# Reading a minibinder interface on a Bacteroides DUF4248 protein

The surface covered by this binder is a short stretch of helix and the adjoining loop on a DUF4248 domain-containing protein from Bacteroides. The binder is a helical miniprotein of 93 residues. All structures and outcomes described here are computed predictions, and none comes from an experiment.

Target sequence: MIKVEKEVSNDYIIKGFKHFTQLATEYFQGHPDCNAARKRMRDTIDANLQLKAELTAASYTEHTTLLSPKMQQIIWAHWGPPIISLSENHANESDNKRV

Starting binder sequence: SNLSPTEEEEIEKILIEILILLFSMEVKVKKGKKTKPVVDKAQTALDKLKTVAGGNASADLNEFINALKKLLNGKPTKKKIEKVIKLLAKAAQ

Structure prediction before any mutation:
Amino acid sequence: MIKVEKEVSNDYIIKGFKHFTQLATEYFQGHPDCNAARKRMRDTIDANLQLKAELTAASYTEHTTLLSPKMQQIIWAHWGPPIISLSENHANESDNKRV
Amino acid sequence: SNLSPTEEEEIEKILIEILILLFSMEVKVKKGKKTKPVVDKAQTALDKLKTVAGGNASADLNEFINALKKLLNGKPTKKKIEKVIKLLAKAAQ
Repeated sequence: MIKVEKEVSNDYIIKGFKHFTQLATEYFQGHPDCNAARKRMRDTIDANLQLKAELTAASYTEHTTLLSPKMQQIIWAHWGPPIISLSENHANESDNKRV
Repeated sequence: SNLSPTEEEEIEKILIEILILLFSMEVKVKKGKKTKPVVDKAQTALDKLKTVAGGNASADLNEFINALKKLLNGKPTKKKIEKVIKLLAKAAQ
């Protein structure tokens, strides 16, 4: 039996404020630069009105560069931790493929 | 000042519902489409919010409620909708 969601802990992700771009690169690792990952993350938030509304109620805006613990918690509730996204690893060998 | 945890949770849910309606209203205004159905839904959510908060609404929540009432009674514009969204976010803190 697979022991998956039980190992996801808010404690690791939520130790204070986190830079939006850092979290974006963790969720969207297939992008060649941090600006692209940041844009993808904002676009993905905007496409999900429930997520956008919850973040907005926590004072998130399109200009937010530092994510509060509450904002991080909201994102995690919708997308799961970025560790699960990393296990898919579609961005593998980016160093080789970027040639 | 003495909202129960259950009432506070319900208020948060209603505020999220209203935010989704405000985003939808903004899209319709941008596209020049009719806003009446979204405005009616927002009015219903506003009435529910006032019932749950009763006389215990904070000053920030009351400011939001008054601003939303004005928005829903007039012609919605992108600028007015965004102003109300900012007041909602302040009230939700």

The target helix presents the small side chains of A53, T56 and A57 beside the longer L49, Q50, K52 and E54. From helix 1 of the starting binder, I16 rests on target A53 and E54, and L19 on target A53, T56 and A57. Binder I20 meets target L49, Q50 and A53, while binder F23 covers target L49, K52, A53 and T56. At the binder's far end, A92 in helix 4 touches target A57, and the loop residue Q93 hydrogen-bonds to target S59.

Each design below makes its mutations in the working design, meaning the best binder so far.

## L19->W + A89->F

With L19->W + A89->F, the binder is predicted to hold the target less tightly. Binder L19 lies against target A53, T56 and A57, while A89 in binder helix 4 only grazes the surface. The variant cannot be placed reliably, so its contacts are unknown, but the aromatic rings may need more room than is available.

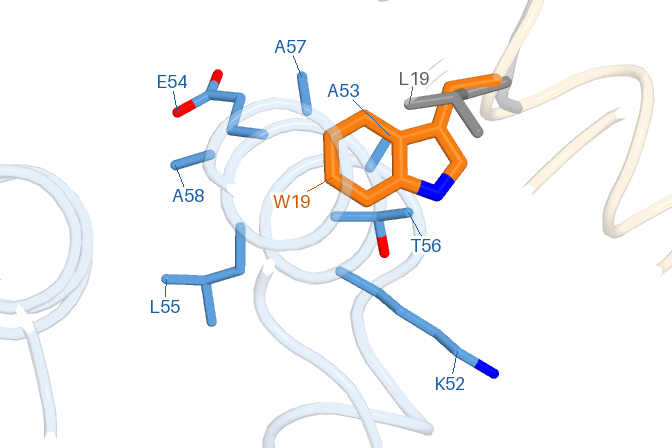
L19->W overlaid on the earlier pose near target A53, T56 and A57, with the old side chain gray, the new one orange and target residues blue. In every panel, a dashed line is a polar contact in that particular model; the description keeps to bonds found in a majority of the models.

## I16->K + I20->F

The binder with I16->K + I20->F is expected to bind less avidly than the working design. Both isoleucines touch target A53, and no dependable pose emerges without them. A charge or a bulky ring could each disturb the fit around that methyl group.

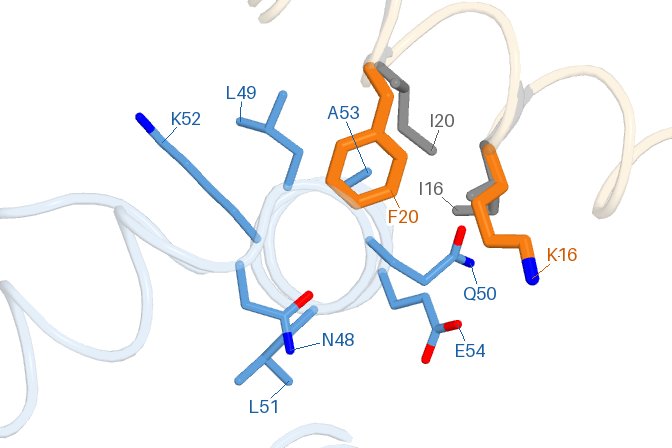
I16->K + I20->F overlaid on the earlier pose near target L49, Q50, A53 and E54.

## F23->Y + Q93->N

When F23->Y + Q93->N is introduced, predicted binding weakens. Tyrosine adds a hydroxyl to the ring covering target L49, K52, A53 and T56, while asparagine shortens the side chain that reaches target S59. Either could be costly, and the variant's position is too uncertain to tell.

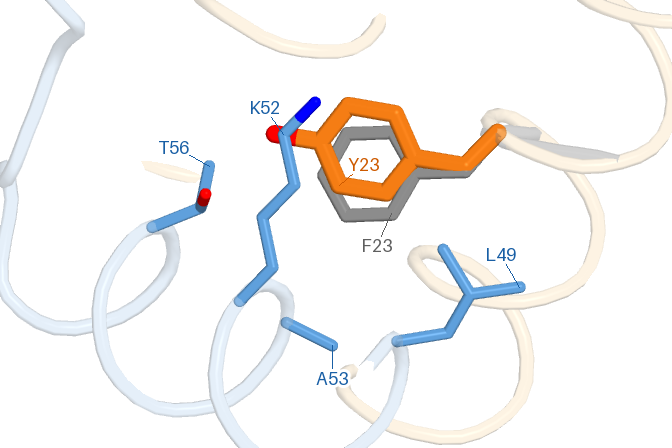
F23->Y overlaid on the earlier pose near target L49, K52, A53 and T56.

## A92->M + Q93->S

With A92->M + Q93->S, the modelled binder appears to bind less tightly. It has no trustworthy pose. Methionine may crowd target A57 where alanine fits, and serine may be too short to keep the hydrogen bond to target S59.

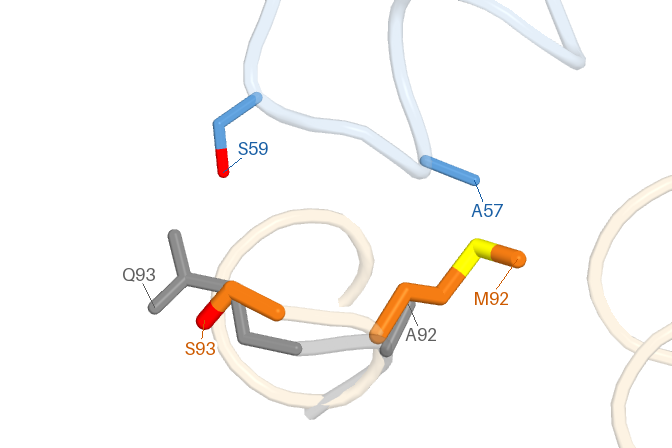
A92->M + Q93->S overlaid on the earlier pose near target A57 and S59.

## I20->L + A92->I

The binder with I20->L + A92->I is predicted to bind less avidly than the working design. Leucine shifts the side-chain branch facing target L49, Q50 and A53, and isoleucine adds bulk opposite target A57. Both remain hydrophobic, which suggests a problem of shape, though there is no reliable complex to inspect.

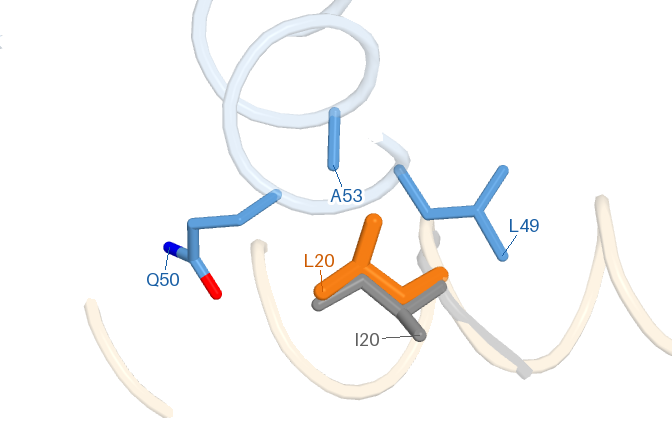
I20->L overlaid on the earlier pose near target L49, Q50 and A53.

## I16->T + F23->Y

Introducing I16->T + F23->Y weakens computed binding. Each mutation puts a hydroxyl on a previously nonpolar contact with target A53. Burying a hydroxyl without a partner is generally costly, but the new pose is too doubtful to show whether that happens here.

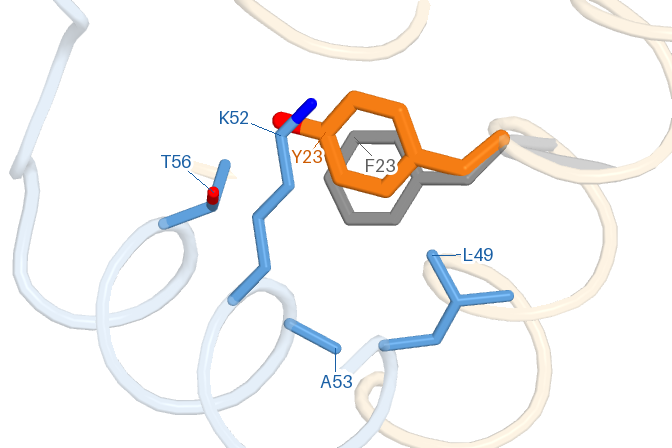
F23->Y superimposed on the earlier pose beside target L49, K52, A53 and T56.

## F23->Y + S24->F

With F23->Y + S24->F, the binder is predicted to attach less tightly. Binder S24 in helix 1 only brushes target L49. A phenylalanine could in principle cover more of that leucine, yet together with the tyrosine it yields no convincing placement.

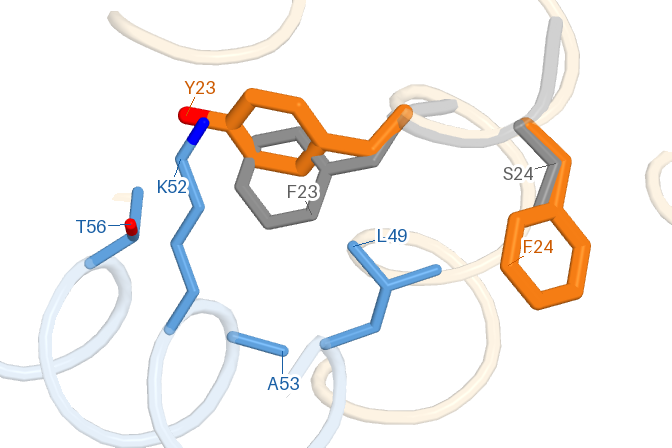
F23->Y + S24->F overlaid on the earlier pose near target L49, K52, A53 and T56.

## E12->Q + F23->Y

The binder with E12->Q + F23->Y is expected to bind less avidly than the working design, which is still the starting sequence. The pose is again unresolved. Binder E12 in helix 1 has no consistent target contact, so suspicion falls on the tyrosine, although removing a charge can also act at a distance.

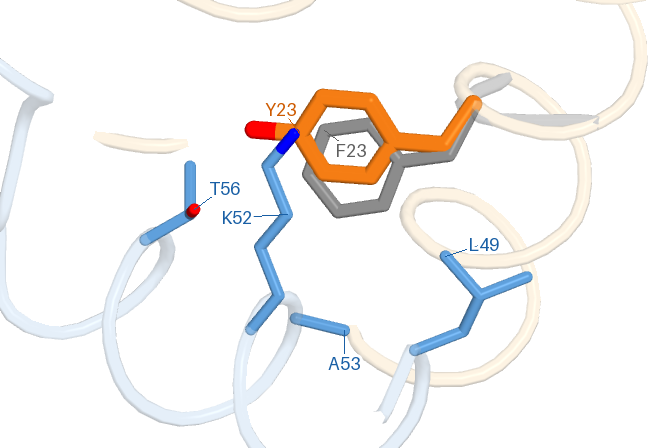
F23->Y laid over the earlier pose beside target L49, K52, A53 and T56.

## I20->V + S24->E

When I20->V + S24->E is introduced, predicted binding improves. The smaller valine keeps target L49 and Q50 but gives up A53, and glutamate only skims target L49, as serine does. No added contact explains the gain, though valine may let the helices settle together more comfortably. Both mutations enter the working design.

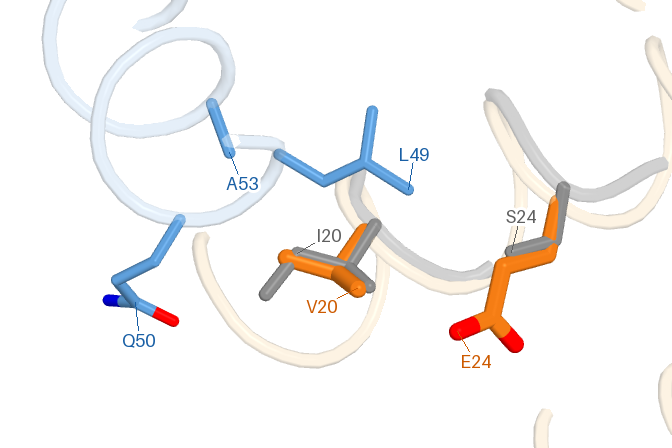
I20->V + S24->E beside target L49, Q50 and A53.

## E12->H + L88->A

With E12->H + L88->A, the modelled binder appears to bind far more tightly. Binder position 12 trades a glancing contact with target K70 for one with target A57, and position 88 in binder helix 4 has no consistent target contact before or after.

The firmer contacts arise elsewhere: binder E24 now rests against target L49, and binder A89 against target T56. This suggests a small adjustment of the helices, which either mutation could cause. Both are carried forward alongside V20 and E24.

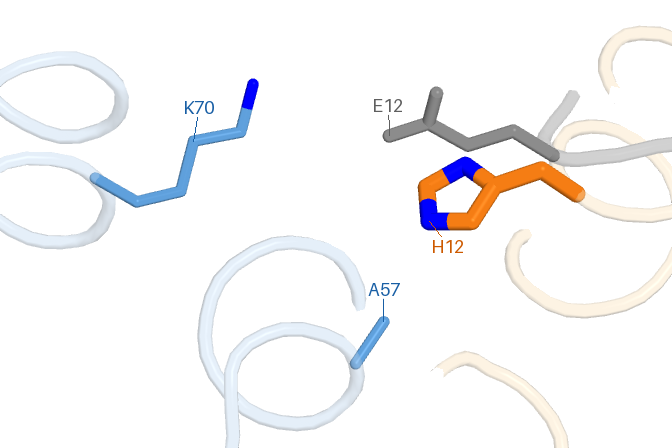
E12->H with target A57 and K70.

## L19->Y + F23->Y

The binder with L19->Y + F23->Y is expected to bind far less avidly than the new working design. The original side chains share target A53 and T56 at the center of the site. The tyrosine pair gives no credible pose, perhaps because it is too large and polar for this patch.

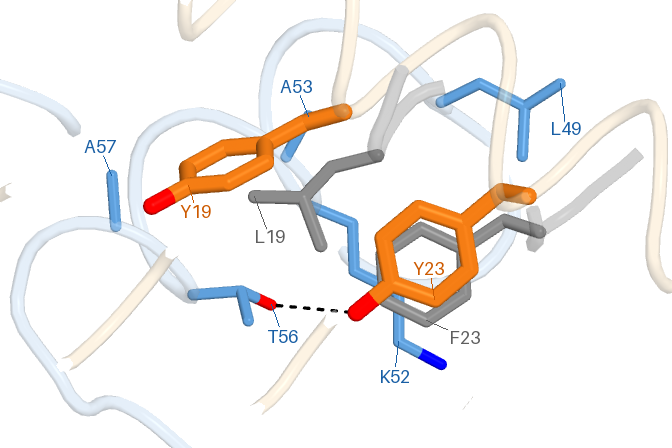
L19->Y + F23->Y with target L49, K52, A53, T56 and A57.

## L19->A + F23->Y

Introducing L19->A + F23->Y greatly weakens predicted binding. Binder Y23 keeps the ring's contacts and adds a hydrogen bond to target T56. However, binder A19 reaches only target A53, losing T56 and A57, and binder E24 slips from target L49. The new hydrogen bond apparently cannot offset the other changes.

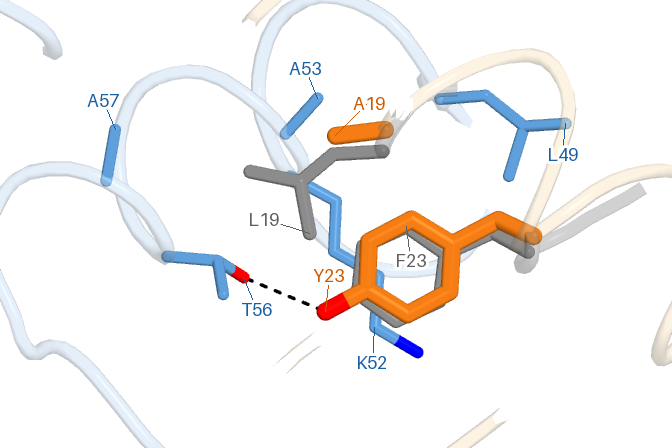
L19->A + F23->Y with target L49, K52, A53, T56 and A57.

## I16->M + A89->Q

With I16->M + A89->Q, the binder is predicted to hold far less tightly. In the working design, I16 sits on target A53 and E54, and A89 on target T56. Longer, more flexible side chains may fit these close approaches poorly, but the variant cannot be positioned with confidence.

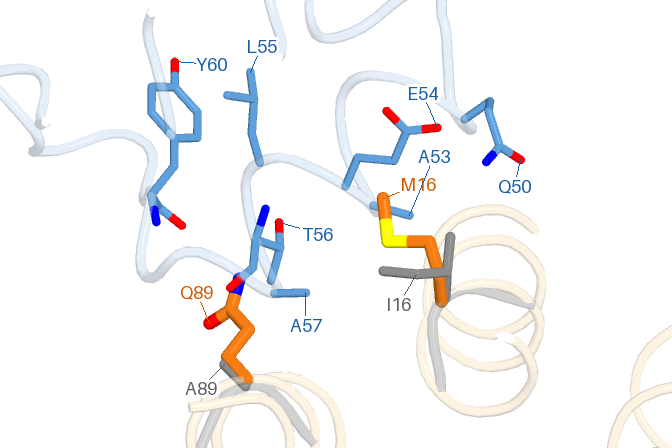
I16->M + A89->Q overlaid on the earlier pose near target A53, E54 and T56.

## H12->N + V20->L

The binder with H12->N + V20->L is expected to bind far less avidly than the working design. Asparagine loses histidine's light touch on target A57. Leucine keeps target L49 but exchanges Q50 for A53, and binder E24 no longer rests on target L49. The longer leucine may displace helix 1, although the loss of histidine could matter too.

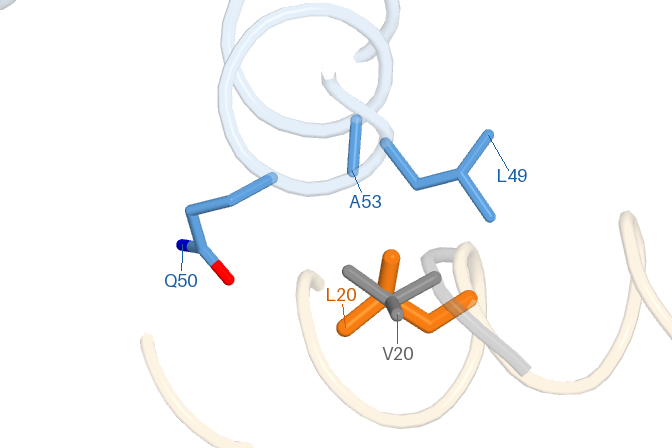
V20->L beside target L49, Q50 and A53.

## V20->R + A92->Y

When V20->R + A92->Y is introduced, computed binding falls sharply. Arginine retains target L49 but loses Q50, while tyrosine still meets target A57. The disruption spreads: binder L19 loses target T56, and binder F23 and E24 both lose target L49. The larger side chains plausibly prop the interface open.

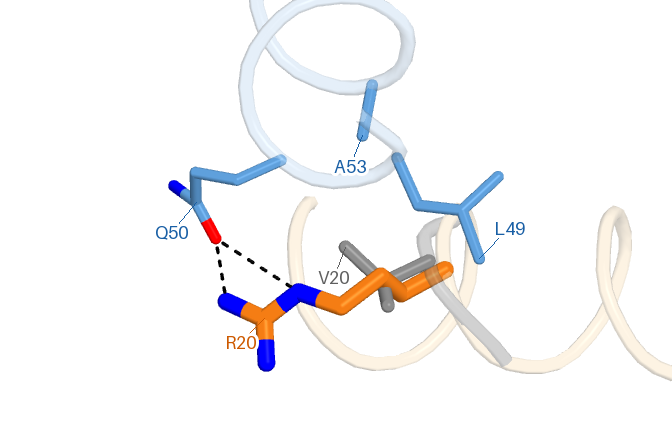
V20->R beside target L49, Q50 and A53.

## A89->Y + A92->T

With A89->Y + A92->T, the modelled binder appears to bind far less tightly. These alanines bring binder helix 4 against target T56 and A57. Their replacements give no reliable pose, consistent with there being little room beyond a methyl group at one or both positions.

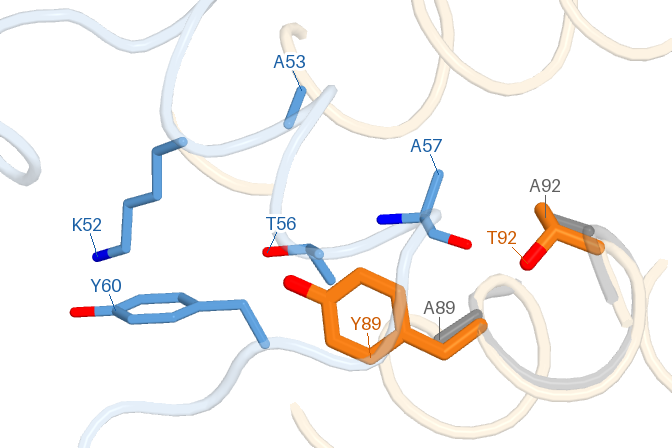
A89->Y + A92->T overlaid on the earlier pose near target T56, A57 and Y60.

## V20->L + F23->M

The binder with V20->L + F23->M is predicted to bind far less avidly than the working design. Leucine preserves valine's contacts with target L49 and Q50. Methionine keeps target K52, A53 and T56 but misses L49. Losing the broad ring may explain the drop, though leucine at binder position 20 also appears in other weaker designs.

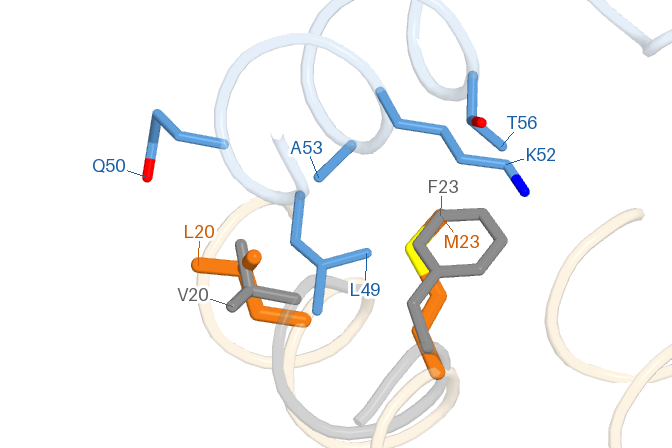
V20->L + F23->M with target L49, Q50, K52, A53 and T56.

## E12->H + I20->V + S24->E + L88->A

The best design in the series carries E12->H + I20->V + S24->E + L88->A. It ranks far above the starting binder, and its interface is predicted with confidence.

Final binder sequence: SNLSPTEEEEIHKILIEILVLLFEMEVKVKKGKKTKPVVDKAQTALDKLKTVAGGNASADLNEFINALKKLLNGKPTKKKIEKVIKLAAKAAQ

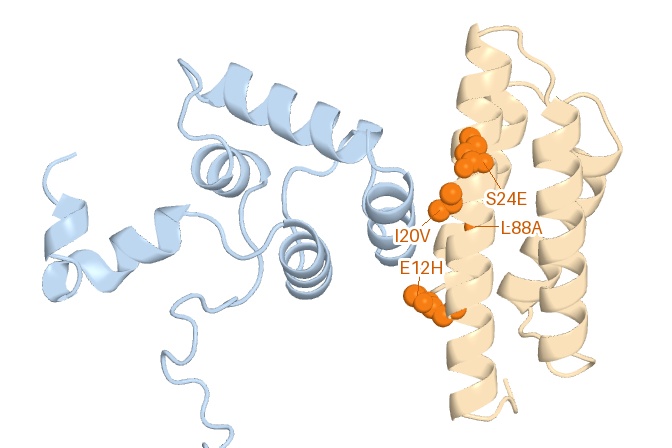
The whole final complex, with the target pale blue, the binder pale orange and side chains that differ from the start as orange spheres.

## What this target wants from a binder

The predictions favor a closely fitted nonpolar face on binder helix 1. Binder I16, L19 and F23 surround target A53, with the leucine extending to target T56 and A57 and the ring to target L49, K52 and T56. A compact V20 and the neighboring E24 complete the binder's cover of target L49. At the binder's other end, the favored residues are small A89 and A92 against target T56 and A57, and Q93 for its hydrogen bond to target S59. Binder H12 and A88 are favored together despite making little direct contact.

Because the mutations all come in pairs, preferences at single positions remain inferences. With that caution, the predictions argue against polar or longer residues at binder position 16, aromatics or alanine at 19, anything larger than valine at 20, tyrosine or methionine at 23, added bulk at 89 or 92, and a shorter side chain at 93.